Q: The target is a cobalamin-dependent protein from Actinomycetes.

Target sequence: MSPRRVVLVELARETTATHVARLLRDAGVEVVHAGYLESAEQIVRTVEQEDPDVVGLLGGPPPRGLREALGDVEVAAIGDKTPEEAAEMLAGVRTHTRHTPSDRAR

Starting nanobody, numbered sequentially along the chain: QVQLQESGGGLVQPGGSLRLSCAASGSTSIILKWGWYRQAPGKQREQVATIRSNGATNYADSVKGRFTISRDNAKNTVYLQMNSLKPEDTAVYYCNAIVATPDGYAEQSWGQGTQVTVSS

Here is the predicted structure of the unmutated complex.
């Protein structure tokens, strides 16, 4: 039984990534906090090195073309989610991703 | 601004083999991932095989064990070795590349396609 592995990437210099990482680790998720990365190439190289189940992107939208470059690796852009919502999404907790309109930010 | 040109298609009997090539020209950008896709008449384009810059490959179930994707980085070229060809492999085969751009994004580029026809 291997734990879920998440790579957190910051697309801006100030994000909630440290808080999200703590919440994920408390939930038993293996987290690589990659820090601030500026390009699709840097993100791809990190994913190839770390082999995660999901890449969490904080502080901005995915660089254009990133999803195509990563292929079948799940990419989750946090957007304006709270750290708690982001951690639930990245941990893959099914019951929290399909509930209540009060979590809508659309 | 990467341009892709496929070659190697043609007519072959069932059980035969073909090797497709796709050469990239133009920009000196880094290619993050190569792919081969195919589209038969009246069907949607489907992924056949991909190879990442680190060498990791992925294949459609329908071609596993019969097709092999490979690349030559020095020639900016990707290949598809197609063995044990079946009539169901008849399609236009397209080369695809995901290319890192100087502004930190990535762009998808497609070739014009090469016809593979497997017929007795």
């Amino acid at each position: 039984m291997s734990p879920r592995r998440v790579v957190l990437v910051e697309l801006a210099r100030e994000t909630t990534a440290t808080h999200v990482a703590r919440l994920l680790r408390d939930a038993g998720v293996e987290v690589v906090h990659a820090g601030y990365l500026e390009s699709a190439e840097q993100i791809v190289r990190t994913v190839e090195q770390e082999d995660p189940d999901v890449v969490g992107l904080l502080g901005g939208p995915p660089p254009r073309g990133l999803r195509e470059a990563l292929g079948d690796v799940e990419v989750a852009a946090i957007g304006d989610k709270t750290p708690e919502e982001a951690a639930e999404m990245l941990a893959g907790v099914r019951t929290h991703t399909r509930h209540t309109p009060s979590d809508r930010a659309r | 601004q990467v341009q892709l040109q496929e070659s190697g298609g043609g007519l072959v009997q069932p059980g035969g083999s073909l090797r497709l090539s796709c050469a990239a020209s133009g920009s000196t950008s880094i290619i993050l991932k190569w792919g081969w896709y195919r589209q038969a008449p009246g069907k949607q384009r489907e992924q056949v095989a991909t190879i990442r810059s680190n060498g990791a490959t992925n294949y459609a179930d329908s071609v596993k064990g019969r097709f092999t994707i490979s690349r030559d980085n020095a020639k900016n070229t990707v290949y598809l070795q197609m063995n044990s060809l079946k009539p169901e492999d008849t399609a236009v085969y397209y080369c695809n590349a995901i290319v890192a751009t100087p502004d930190g994004y990535a762009e998808q580029s497609w070739g014009q396609g090469t016809q593979v026809t497997v017929s007795s």

A: Each binding outcome here is judged from the interface of a predicted structure, so structures and outcomes alike are computed, not measured.

Q: The first step is A100H, in the binder's CDR3 loop. What happens?

A: The predicted effect is strongly negative. Ala100 only grazes the target's Glu41, and with histidine there the nanobody has no reliable modelled placement. The ring may need more room than this spot offers, so alanine stays.

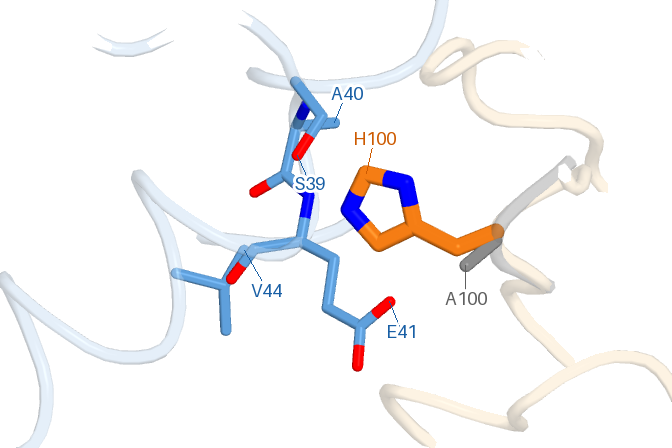
A100H laid onto the earlier pose, with the old side chain in gray, the new one in orange, and target Ser39, Ala40, Glu41 and Val44 in blue. Only one of the repeated predictions is pictured each time, with dashes for its possible hydrogen bonds; the text counts only contacts that most of the models share.

Q: What about E107F, further along CDR3?

A: It is expected to hurt. The binder's Glu107 forms a salt bridge with target Arg64, whereas phenylalanine makes no lasting contact. Losing the charge pair is the likely cost, and the starting design remains the best design so far.

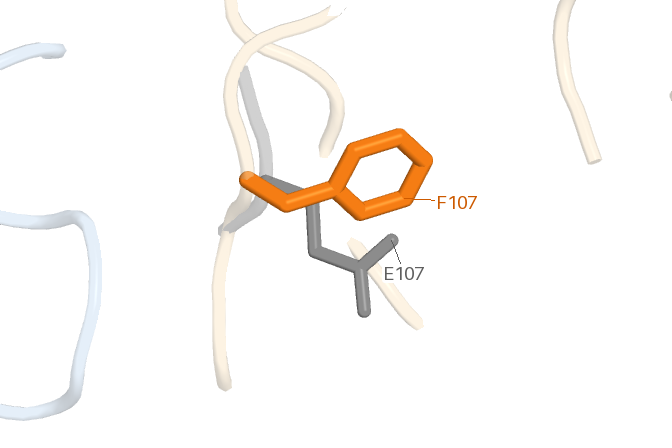
E107F, with the old binder laid onto the new pose.

Q: How does R52W fare in CDR2?

A: This substitution is expected to hurt badly and is dropped. The binder's Arg52 hydrogen-bonds to the backbone of target Ala69 and Leu70, at the end of a helix, and rests against Leu70. Arginine suits the exposed carbonyls at such a helix end. Tryptophan, rigid and with a single side-chain donor, probably cannot copy that arrangement, and no convincing complex emerges.

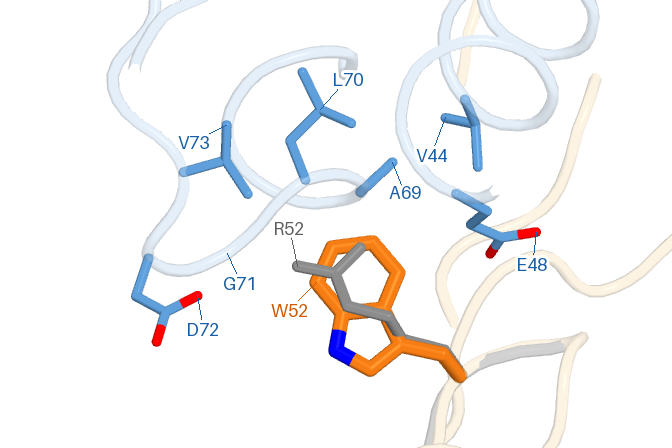
R52W laid onto the earlier pose, near target Glu48, Ala69 and Leu70.

Q: What does E107D do?

A: Its predicted effect is positive. Aspartate keeps the salt bridge that glutamate makes with target Arg64, so the contacts alone do not explain the gain. A side chain shorter by one carbon may hold the charge in place with less flexibility to lose. The best design so far now carries Asp107, and the next step builds on it.

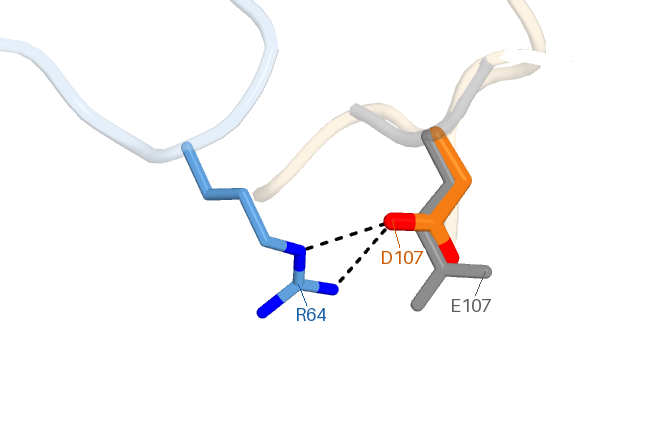
E107D beside target Arg64.

Q: And A106W, next door in CDR3?

A: The predicted effect is large and negative, so alanine is retained. The binder's Ala106 makes a backbone-to-backbone hydrogen bond with target Arg64 and lies against Gly65. Main chains this close probably leave no space for an indole ring, and the variant cannot be placed with confidence.

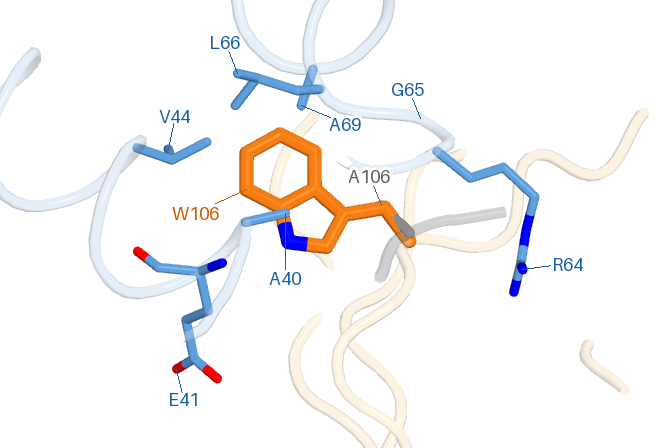
A106W laid onto the earlier pose, among target Ala40, Arg64, Gly65 and Ala69.

Q: What comes of G104I, in the same loop?

A: It is expected to hurt severely. The binder's Gly104 hydrogen-bonds to target Ala40, main chain to main chain. Isoleucine gives up that bond and instead leans on target Glu38, Ser39 and Pro63, while the binder's Asp103 loses a salt bridge with target Arg64. Glycine, which stays, may permit a loop shape that a branched residue resists.

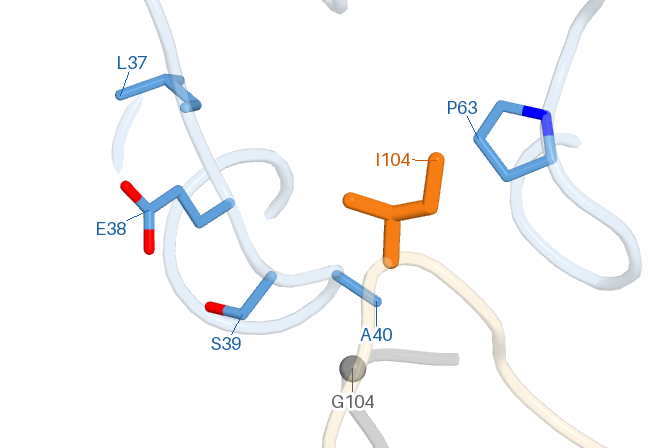
G104I with target Glu38, Ser39, Ala40 and Pro63.

Q: I98M swaps one hydrophobic residue for another near the start of CDR3. What is the result?

A: A strongly negative predicted effect rules it out. Ile98 sits against the target helix at Glu68 and Ala69, but the methionine variant finds no dependable binding position. Hydrophobicity alone seems insufficient, and isoleucine's compact, branched shape may be what fits.

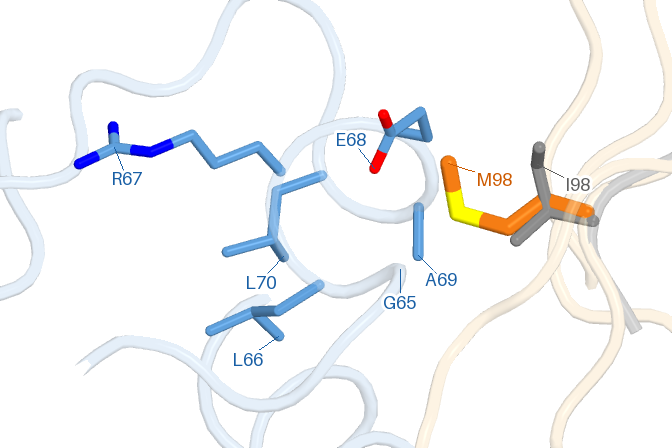
I98M laid onto the earlier pose, by target Gly65, Glu68 and Ala69.

Q: And I98Q at the same position?

A: This too is expected to hurt greatly. No trustworthy arrangement replaces isoleucine's contact with target Glu68 and Ala69. Glutamine is long and flexible like methionine, and polar as well, which supports the idea that shape matters here. Ile98 stays.

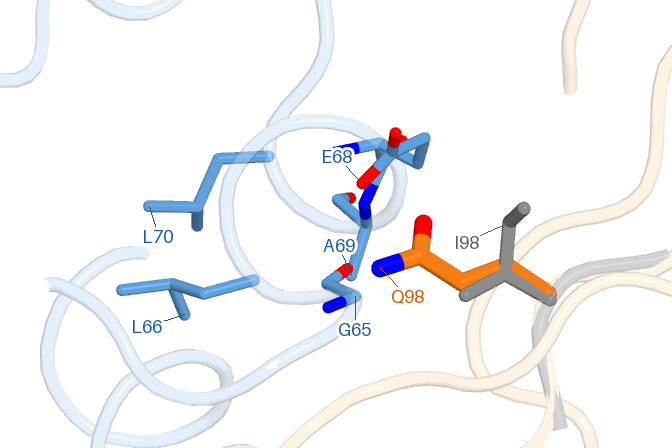
I98Q laid onto the earlier pose, by target Glu68, Ala69 and Leu70.

Q: How does A100S compare with the best design so far?

A: The predicted effect is negative, and serine is not kept. Like alanine, it only brushes target Glu41, so the contacts offer no clear explanation. Its hydroxyl may be partly shielded from water without gaining a hydrogen bond in return.

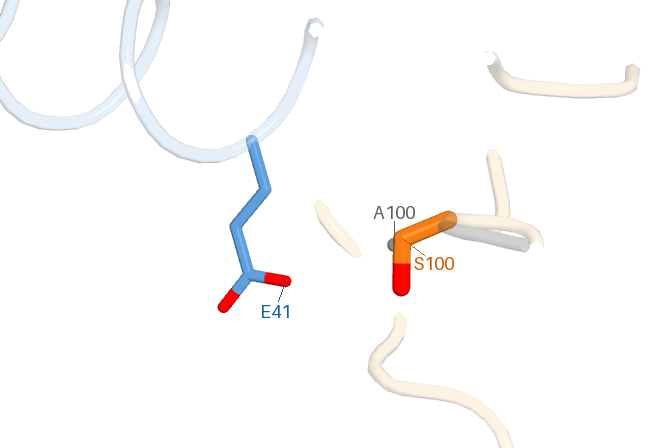
A100S beside target Glu41.

Q: What happens with D107S?

A: It is expected to hurt. The binder's Asp107 pairs with target Arg64, while the neutral serine holds no stable contact. The binder's Ala100 does settle against target Glu41, but that apparently fails to make up for the salt bridge, and aspartate remains.

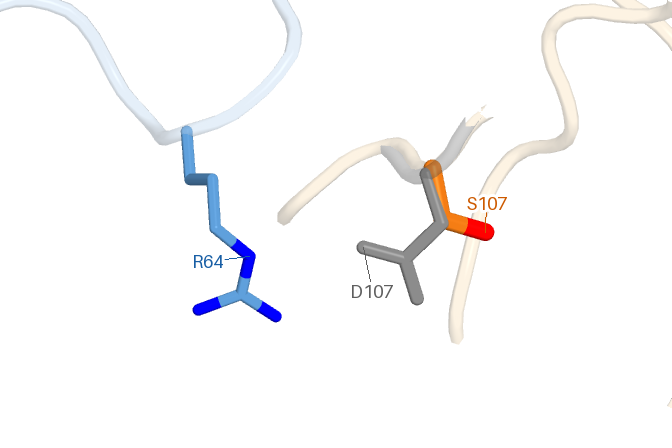
D107S with target Arg64.

Q: What about D107Y?

A: Here the predicted effect is strongly negative. Tyrosine removes the charge that pairs with target Arg64, and the whole binding arrangement becomes uncertain. Phenylalanine, serine and tyrosine all fall short of the acid they replace, which suggests that position 107 needs negative charge. Asp107 is kept.

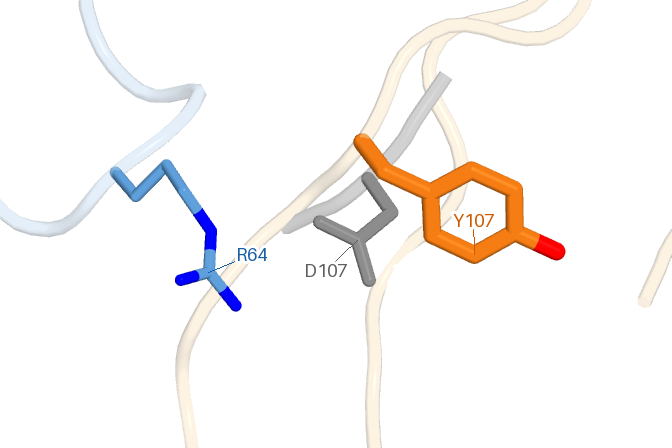
D107Y near target Arg64.

Q: Back in CDR2, what does R52F do?

A: It is expected to hurt a great deal, so Arg52 stays. Phenylalanine's side chain cannot donate arginine's hydrogen bonds to the backbone of target Ala69 and Leu70, and the variant has no reliable placement. With tryptophan faring similarly, this helix end appears to favor a flexible, positive donor over an aromatic ring.

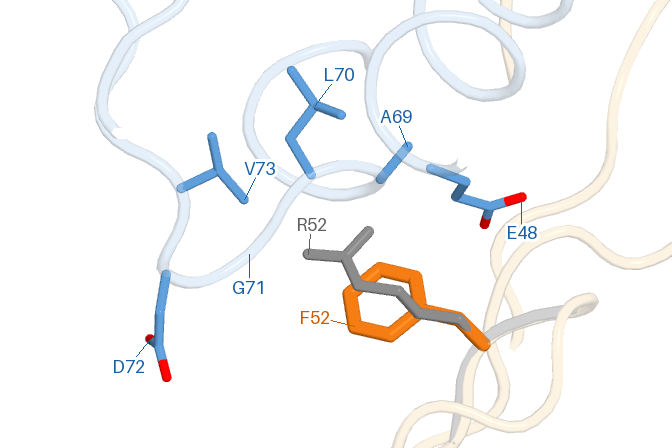
R52F laid onto the earlier pose, near target Ala69, Leu70 and Gly71.

Q: How does G104P turn out in CDR3?

A: Its predicted effect is sharply negative. Glycine's backbone bond to target Ala40 gives way to a complex too uncertain to interpret. Proline restricts the main chain and lacks an amide hydrogen. Together with the isoleucine result, this suggests that the loop depends on the small size or freedom of Gly104, which is retained.

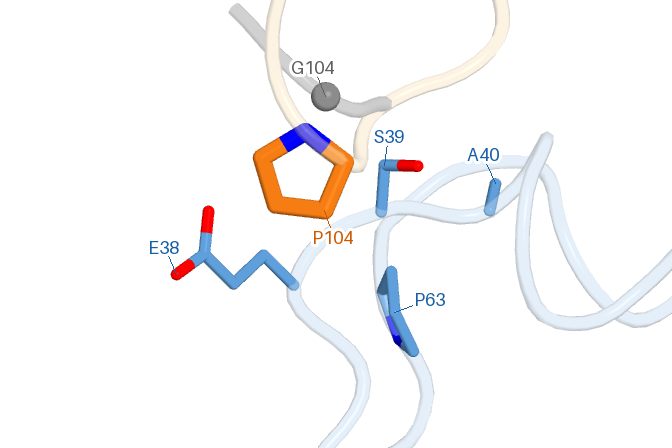
G104P laid onto the earlier pose, with target Ser39, Ala40 and Pro63.

Q: What follows from N54R in CDR2?

A: The substitution is expected to hurt badly and is set aside. The binder's Asn54 rests on target Glu48. Arginine keeps that contact and adds a hydrogen bond from its own backbone, but forms no salt bridge with the glutamate. Meanwhile the binder's Asp103 loses its pairing with target Arg64. The longer side chain may shift the nanobody, though these contacts do not fully explain so large a loss.

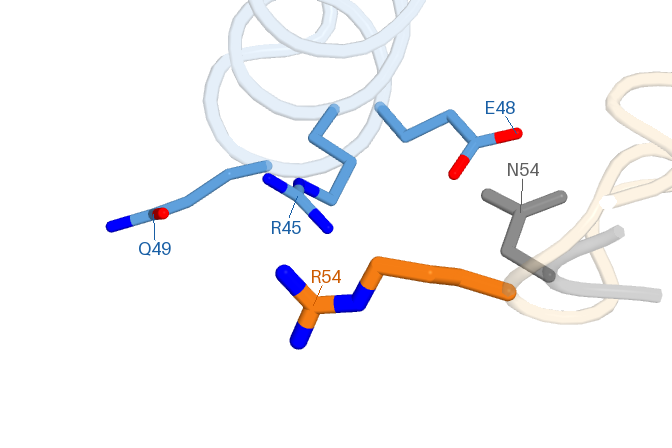
N54R with target Arg45, Glu48 and Gln49.

Q: And A100R in CDR3?

A: The predicted effect is heavily negative. Alanine's light touch on target Glu41 puts an acid nearby, yet arginine yields no credible complex. Serine hurts here and the larger histidine and arginine hurt much more, so limited space is a reasonable inference. Ala100 stays.

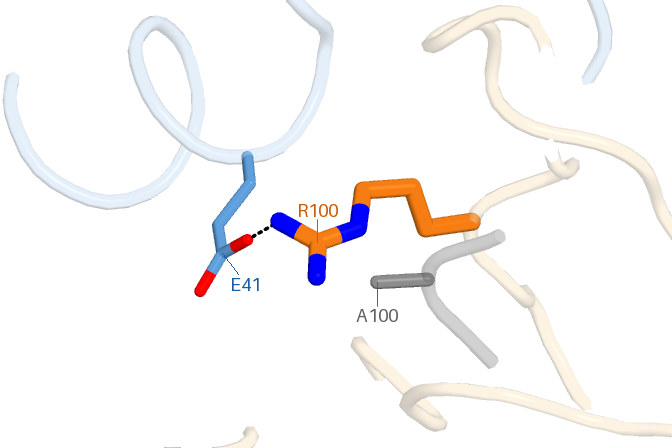
A100R beside target Glu41.

Q: What does Y105D do in that loop?

A: It is expected to help. The binder's Tyr105 lies against target Pro63 and Arg64. Aspartate gives up the proline contact but still touches Arg64, adding a salt bridge to its side chain and a hydrogen bond to its backbone. The binder's Asp103 loses its own bridge to that arginine, so Asp105 may be taking over as a better-placed partner. Y105D joins E107D in the best design so far.

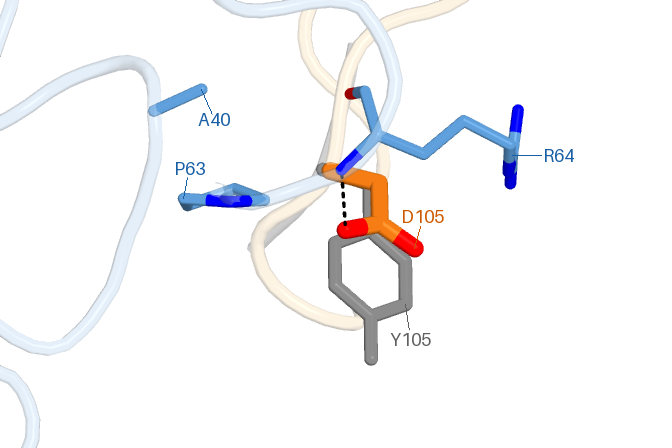
Y105D with target Ala40, Pro63 and Arg64.

Q: How does N58L fare in CDR2?

A: The predicted effect is about neutral. The binder's Asn58 scarcely reaches target Asp72, and leucine makes no persistent contact, so little seems to be lost or gained. The best design so far is unchanged.

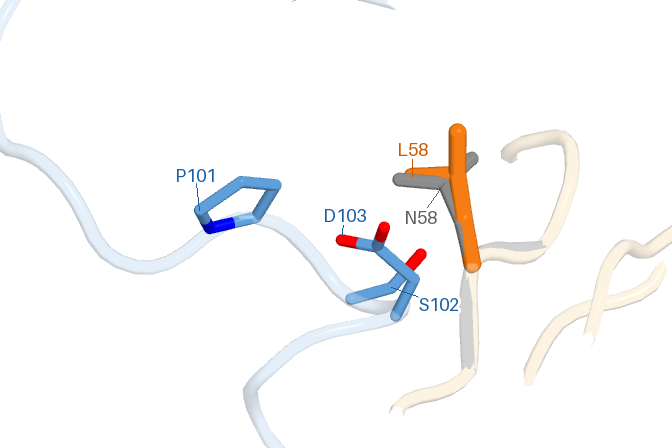
N58L, with the old binder laid onto the new pose, near target Pro101, Ser102 and Asp103.

Q: And N58W?

A: The predicted effect is positive, and the substitution is kept. Where asparagine hardly meets the target, tryptophan lies against the target's own Asp103, Ala105 and Arg106, at its C-terminus. The binder's Lys33 and framework Gln47 also gain hydrogen bonds to the backbone of target Arg106, and Lys33 presses against that residue. The broad indole may give this tail a surface to settle on that leucine is too small to supply.

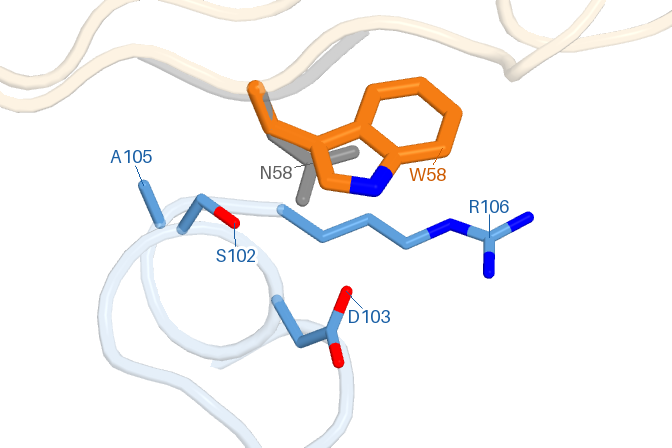
N58W, with the old binder laid onto the new pose, by target Asp103, Ala105 and Arg106.

Q: Which design is best overall?

A: It is the one combining N58W, Y105D and E107D. Together they are expected to help greatly relative to the start, and the interface is predicted with confidence.

Final nanobody: QVQLQESGGGLVQPGGSLRLSCAASGSTSIILKWGWYRQAPGKQREQVATIRSNGATWYADSVKGRFTISRDNAKNTVYLQMNSLKPEDTAVYYCNAIVATPDGDADQSWGQGTQVTVSS

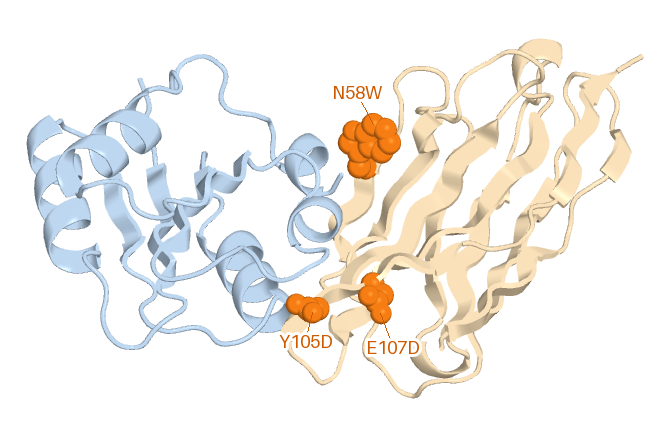
The whole final complex, with the target in pale blue, the binder in pale orange and the side chains that differ from the start as orange spheres.

Q: What does this target want from a binder?

A: The predictions favor a CDR3 that surrounds target Arg64 with short acidic side chains, Asp105 and Asp107. They also favor small residues where that loop runs close to the target: Gly104 and Ala106 make backbone bonds to target Ala40 and Arg64, and position 100 does best with alanine among the residues tried. The branched Ile98 suits the target helix at Ala69.

In CDR2, they favor Arg52, which in the final model hydrogen-bonds to the backbone of target Ala69, Leu70 and Ala105 and forms a salt bridge with Glu48. A broad aromatic at position 58 engages the target's tail, alongside the binder's Lys33, Gln47 and Thr50. The binder's Leu32 and Ser53 meet target Glu41 and Arg45, though no substitution tests their importance.

The predictions disfavor added bulk at binder positions 100, 104 and 106, proline at 104, long flexible replacements for Ile98, aromatics at 52 and uncharged residues at 107. They also disfavor arginine at 54 or 100, despite a target glutamate near each. Opposite charges appear to help only where the side chain also fits.